Researcher: The target is the endodeoxyribonuclease RusA from unclassified Caudoviricetes, possibly one domain of it.

Target sequence: MKVVIEIPDAHPLLSINRLMSEHWRTRQKSSKYWRKAGFESVKDLAPLEPPVTCDVYIYRPRAGRYDPGNYYPTAKAIIDGMVDAGILPDDSFEYLDGAHLHHGGIDRENPRLEIFFSLYERKK

Starting nanobody, numbered sequentially: DVQLVESGGGLVQPGGSLRLSCAASESTRPFYLMAWYRQGPGEQRELVAVIFSNGITKYADSVKGRFTISRDNAKNMVYLLMSNLRPEDTAVYYCNRDFGEPWGQGTQVTVSS

Co-folded model of the target and the binder:
Amino acid sequence: MKVVIEIPDAHPLLSINRLMSEHWRTRQKSSKYWRKAGFESVKDLAPLEPPVTCDVYIYRPRAGRYDPGNYYPTAKAIIDGMVDAGILPDDSFEYLDGAHLHHGGIDRENPRLEIFFSLYERKK
Amino acid sequence: DVQLVESGGGLVQPGGSLRLSCAASESTRPFYLMAWYRQGPGEQRELVAVIFSNGITKYADSVKGRFTISRDNAKNMVYLLMSNLRPEDTAVYYCNRDFGEPWGQGTQVTVSS
């Protein structure tokens, strides 16, 4: 399953750096936005058959050095919203492997997250 | 389902050191990161340090160079070594897994002469 969530100018990705430097109220507003985005993205879809792997690809508007993992707070909020919508019973390891963050590419005109859920086989 | 138990807090003089510990009840669940937060009197909880599963660490500017986050994978423990402590470091310290819920009770650190 593939889900696409746009990254609007008004709501930049929530990063570890932002969590450490910004006022908590600003961080809470950002987290709430991404949780709602996660909910809206899957609210009309049938539940997944767990366990699944979640991979998140980040398409940024501008080039620059970064660690994709720095945006885990965004992915966590989105997944919480998807769980709120019933896509999975919860985000525990029994049901979900991930989110795993990746650099997707550069796209100035359509910055976005591409989120993939795929079949997971438990590792021995 | 993960319970986190913080310990190692106490009363210490300015310039002193403490090591906080965080024990997780579920040792086999993969994690992406572990974090330490603190909440001072009348303040909001703030992020102090993180350690990713690959060992990369990040720190708030207010503690950089004085605090060290580390992990013992064999014991499923996360530590916060605090050195050169200041009165403004006085807070309840909480550990957190993957920015999730729930929060533990925390451990009180008081820096006072």

All structures and outcomes here are model predictions, untested by experiment.

The first round changes the binder's Ile56 to Leu, in CDR2. Isoleucine only grazes target Asp67. What happens?

Modeller: It ranks about the same, so the baseline stays. Leucine also just brushes Asp67, and binder Asp98 slips off target Tyr72. Neither hydrocarbon side chain offers a carboxylate much.

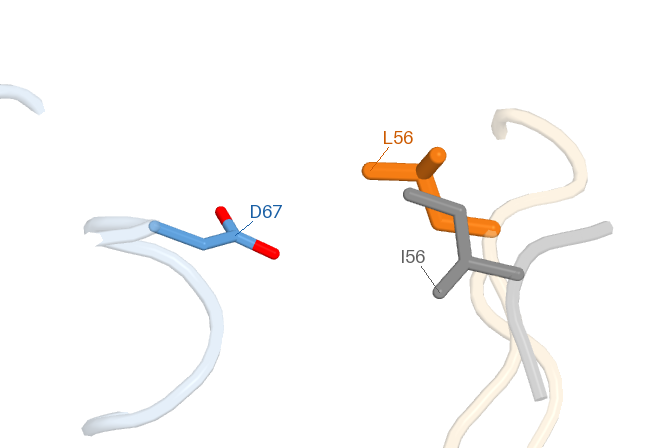
Ile56 to Leu near target Asp67, with the old side chain gray, the new one orange and target residues blue. The close-ups each come from a single predicted structure, whose polar contacts are dashed; the text follows the consensus of the predictions, so the two can differ.

Researcher: And Lys58 to Met? This CDR2 lysine lies against target Ile16 and Met20.

Modeller: Predicted binding is essentially unchanged, and the edit is dropped. Methionine keeps both contacts, suggesting that lysine's carbon chain does the packing and its charge matters little.

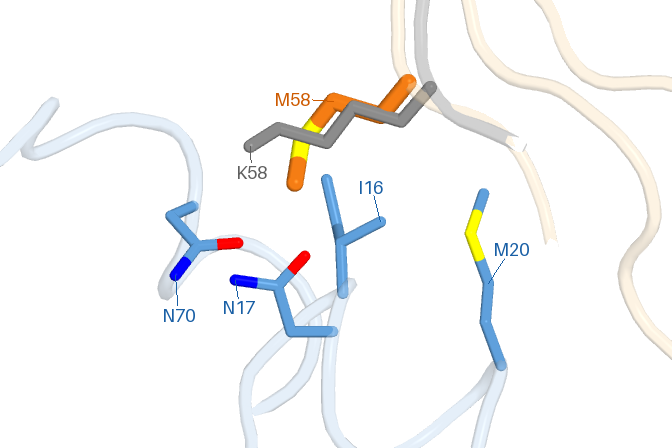
Lys58 to Met with target Ile16, Asn17, Met20 and Asn70.

Researcher: What about Tyr32 to Leu in CDR1, where the ring rests on target Gly69 and Tyr72?

Modeller: The ranking holds level, and the baseline stands. The binder sits differently, though, with leucine against target Pro73 and Lys76, so leucine is not simply doing tyrosine's job.

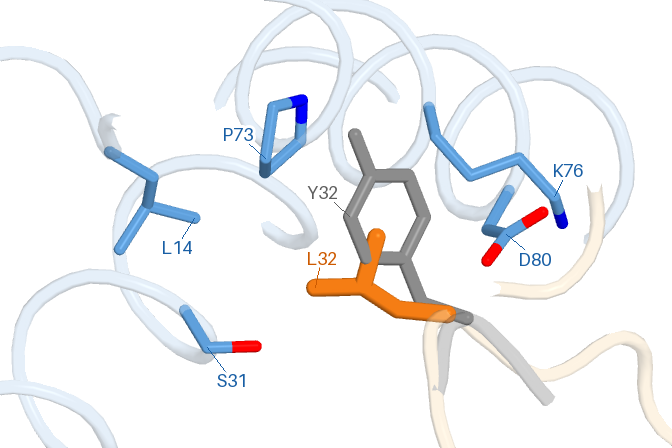
Tyr32 to Leu near target Pro73 and Lys76, with the old binder laid onto the new pose.

Researcher: Next is Leu33 to Lys, also in CDR1. Leucine lightly touches target Ile16 and Tyr72.

Modeller: That is predicted to weaken binding greatly, and it is discarded. No reliable pose emerges. A charge may be costly in these nonpolar surroundings, or leucine may support the binder's own loops.

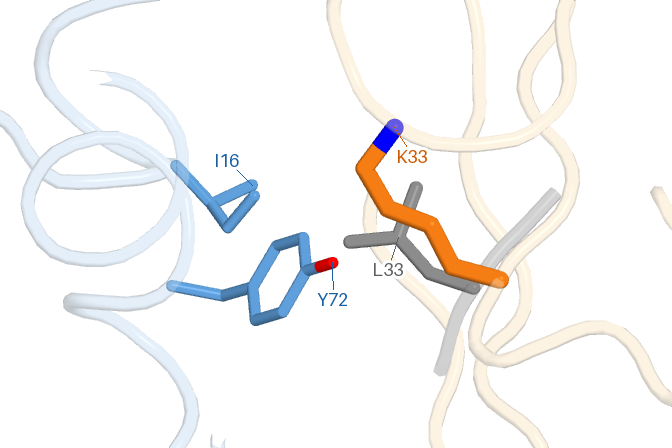
Leu33 to Lys, laid onto the earlier pose beside target Ile16 and Tyr72.

Researcher: How does Gly100 to Val fare? This CDR3 glycine hardly reaches target Lys76.

Modeller: It ranks worse, so glycine stays. The binder's placement becomes uncertain; perhaps a branched side chain crowds the loop or restricts a bend that glycine allows.

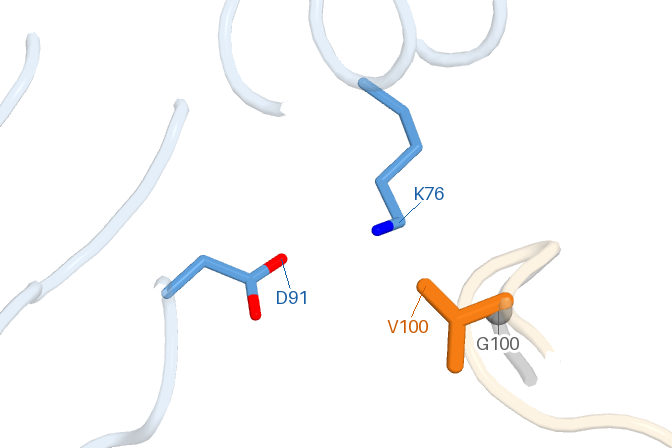
Gly100 to Val, laid onto the earlier pose near target Lys76 and Asp91.

Researcher: Suppose Leu33 to Ala comes with Val50 to Asp. Leu33 skims target Ile16 and Tyr72, while Val50, in CDR2, packs against target Ile16 and Met20.

Modeller: The pair is expected to reduce affinity sharply, and neither is kept. There is no dependable pose. Alanine removes bulk and aspartate brings charge to a hydrophobic patch, so either could be responsible.

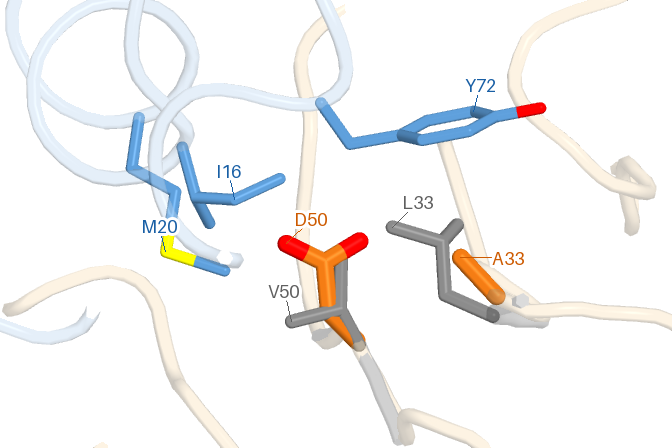
Leu33 to Ala and Val50 to Asp, laid onto the earlier pose with target Ile16, Met20 and Tyr72.

Researcher: And Tyr32 to Trp with Val50 to Phe? The old residues meet target Gly69 and Tyr72, and target Ile16 and Met20, respectively.

Modeller: Binding is predicted to weaken, leaving the baseline in place. Again no pose is trustworthy. Both side chains grow, so crowding is plausible at either site.

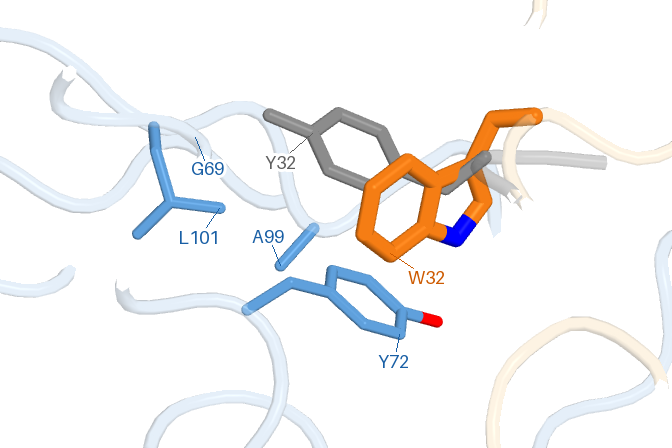
Tyr32 to Trp, laid onto the earlier pose among target Gly69, Tyr72, Ala99 and Leu101.

Researcher: Back at the position grazing target Asp67, what does Ile56 to Thr do?

Modeller: It ranks better and becomes the baseline. Threonine makes no stable target contact, while binder Val50 loses target Ile16 and binder Asp98 loses target Tyr72, so contacts don't explain the gain. A small polar residue may suit this spot better than isoleucine or leucine.

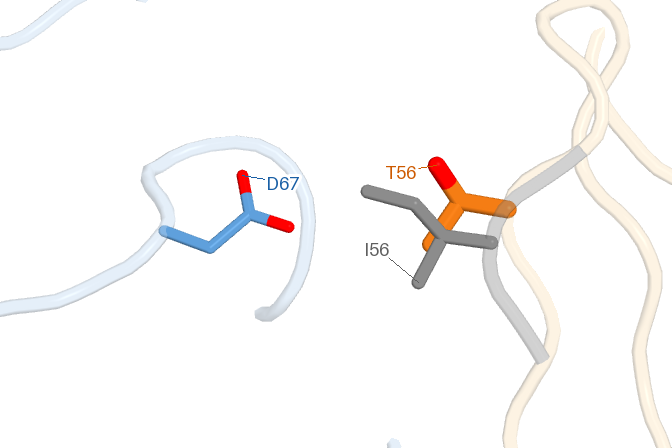
Ile56 to Thr beside target Asp67.

Researcher: Now take Lys58 to Tyr with Asp98 to Phe. Lys58 lies on target Ile16 and Met20; Asp98, in CDR3, only brushes target Tyr72 and Lys76.

Modeller: Together they are expected to enhance affinity, and both join the baseline. Tyr58 covers target Ile16, Asn17, Met20 and Asn70 and hydrogen-bonds to Asp67. Phe98 meets target Leu19, Tyr72, Pro73 and Lys76. The pose shifts: binder Arg29 gains a salt bridge to target Asp97, and binder Val2 and Phe31 reach target Phe93, while binder Gln44 and Phe99 lose contacts. Broader aromatic packing may help, but the credit can't be divided.

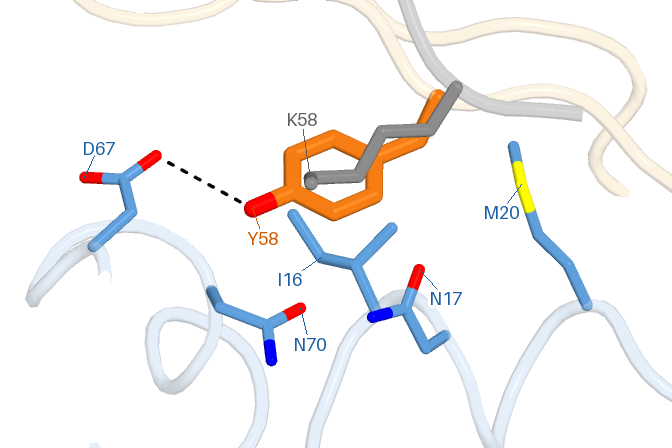
Lys58 to Tyr with target Ile16, Asn17, Met20, Asp67 and Asn70.

Researcher: What follows from Phe52 to Leu with Phe98 to Asp? Phe52, in CDR2, touches target Ile16 and Gly69, and Phe98 has the contacts just described.

Modeller: This pair ranks far better and is carried forward. Leu52 retains only Gly69, and Asp98 only Tyr72. Elsewhere, binder Thr56 hydrogen-bonds to target Asp67, binder Tyr32 reaches target Leu101, and binder Phe99 regains target Ile16, though binder Arg97 leaves target Asp91 and Ser92. Smaller side chains may let their neighbours settle. Evidently Phe98 is dispensable, but neither edit is isolated.

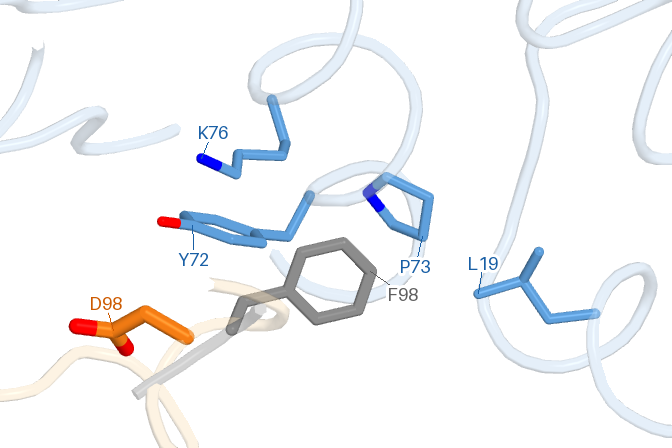
Phe98 to Asp with target Leu19, Tyr72, Pro73 and Lys76.

Researcher: Consider Arg29 to Ser with Glu101 to Gly. Arg29, in CDR1, leans on target Phe93; Glu101, in CDR3, has no lasting target contact.

Modeller: The combination is predicted to weaken binding and is set aside. Ser29 still touches Phe93, and Gly101 makes no steady contact. Losing arginine's reach and charge near target Asp97 could matter, though this round alone can't separate the edits.

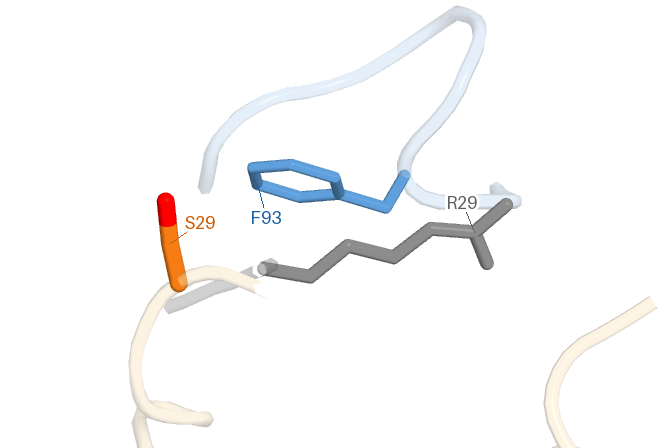
Arg29 to Ser at target Phe93.

Researcher: What about Tyr32 to Phe with Tyr58 to Phe? Tyr32 contacts target Gly69, Tyr72 and Leu101; Tyr58 contacts target Ile16, Asn17, Met20 and Asn70.

Modeller: That ranks worse, so both tyrosines remain. The rings keep those partners, and binder Asn54 even gains a hydrogen bond to target Asp67. Contacts don't account for the decline, but at least one hydroxyl seems useful.

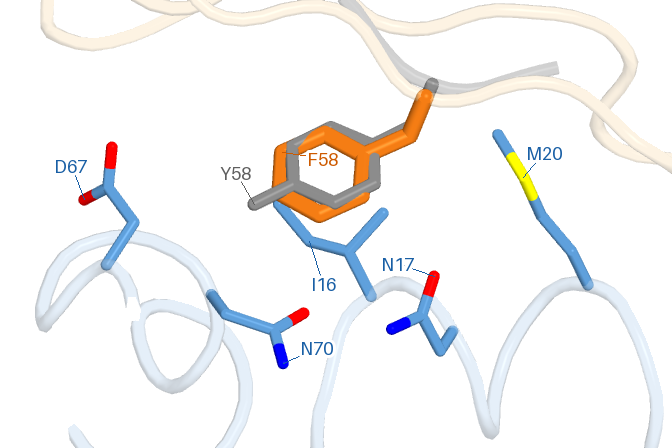
Tyr58 to Phe with target Ile16, Asn17, Met20, Asp67 and Asn70.

Researcher: And Tyr32 to Lys with Asp98 to Tyr? Both old residues touch target Tyr72, and Tyr32 also meets target Gly69 and Leu101.

Modeller: Expect a large reduction in affinity; the baseline holds. No convincing pose appears. Charge at 32, renewed bulk at 98, or both may disrupt packing around Tyr72.

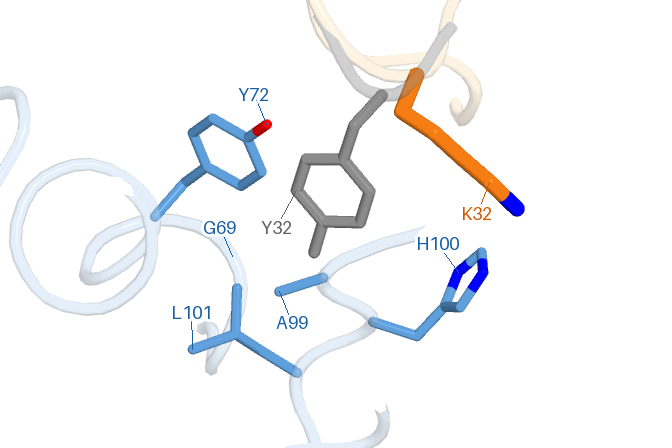
Tyr32 to Lys, laid onto the earlier pose near target Gly69, Tyr72, His100 and Leu101.

Researcher: How about Tyr32 to His with Phe99 to Glu? Tyr32 has those same partners, and Phe99, in CDR3, sits against target Ile16, Leu19, Tyr72 and Pro73.

Modeller: It ranks far worse and is not adopted. His32 moves to target Asp97 and Gly98. Binder Glu99 forms a salt bridge with target Arg27, as does binder Asp98 with target Lys76. Those charge pairs apparently can't replace the lost aromatic packing.

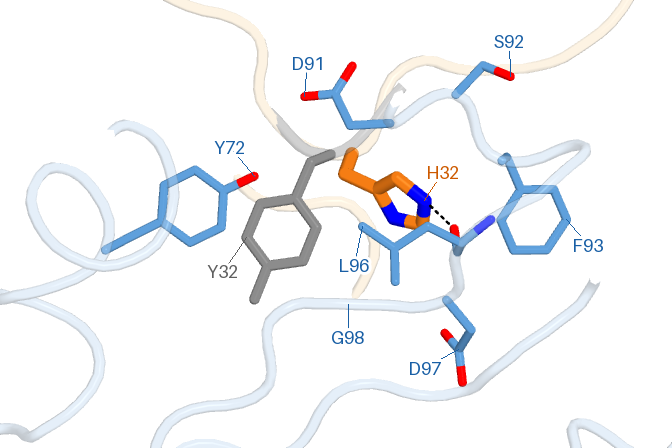
Tyr32 to His near target Tyr72, Asp97 and Gly98, with the old binder laid onto the new pose.

Researcher: What does Val50 to Leu do on its own, where valine meets target Ile16 and Met20?

Modeller: It is predicted to weaken binding, so valine stays. Leucine keeps only Ile16. Binder Tyr58 loses Met20, and binder Phe99 trades Ile16 for target Lys76. Even a little extra length seems to disturb this hydrophobic cluster.

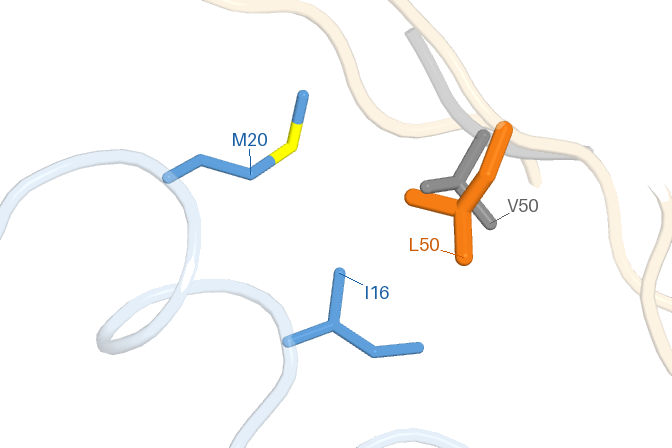
Val50 to Leu against target Ile16 and Met20.

Researcher: And Glu101 to Gly alone? The glutamate has no steady partner on the target.

Modeller: This is expected to enhance affinity, and it enters the baseline. Glycine has no steady partner either, but binder Thr28 and Arg97 gain target Phe93, and binder Tyr32 gains target His100. Added flexibility or lost charge may help indirectly. It also points to Arg29 to Ser as the liability in the earlier pair.

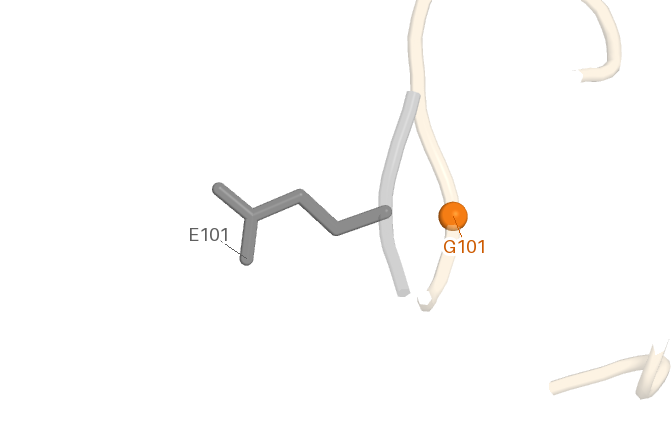
Glu101 to Gly, with no target residue close enough to be drawn.

Researcher: Which design comes out best overall?

Modeller: This one, carrying Phe52 to Leu, Ile56 to Thr, Lys58 to Tyr and Glu101 to Gly. It ranks far better than the start, with a confidently predicted interface.

Final sequence: DVQLVESGGGLVQPGGSLRLSCAASESTRPFYLMAWYRQGPGEQRELVAVILSNGTTYYADSVKGRFTISRDNAKNMVYLLMSNLRPEDTAVYYCNRDFGGPWGQGTQVTVSS

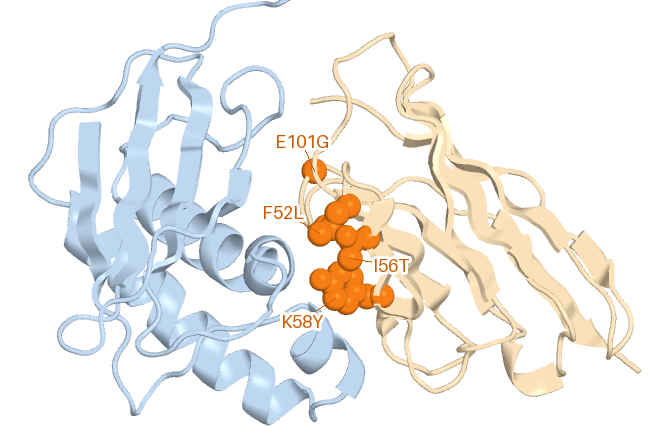
The final complex, with target pale blue, binder pale orange and side chains that differ from the start as orange spheres.

Researcher: So what does this target want from a binder?

Modeller: The predictions favor closely fitted hydrophobic packing with polar edges. The target's helical Ile16, Leu19 and Met20 are covered by binder Leu47, compact Val50 and the rings of Tyr58 and Phe99. Around target Gly69 and Tyr72, the favored binder residues are Tyr32, Leu33, Leu52 and a small Asp98.

At the edges, binder Thr56 offers a hydroxyl to target Asp67. Binder Arg29 pairs with target Asp97 and joins Val2, Thr28, Phe31 and Arg97 around target Phe93. Glycine is favored at binder positions 100 and 101.

The predictions discourage enlarging Val50 or Gly100, charging position 33, shortening Arg29 and removing both tyrosine hydroxyls. Charges at binder positions 32, 50 and 99 also look risky, though each appears only alongside another edit.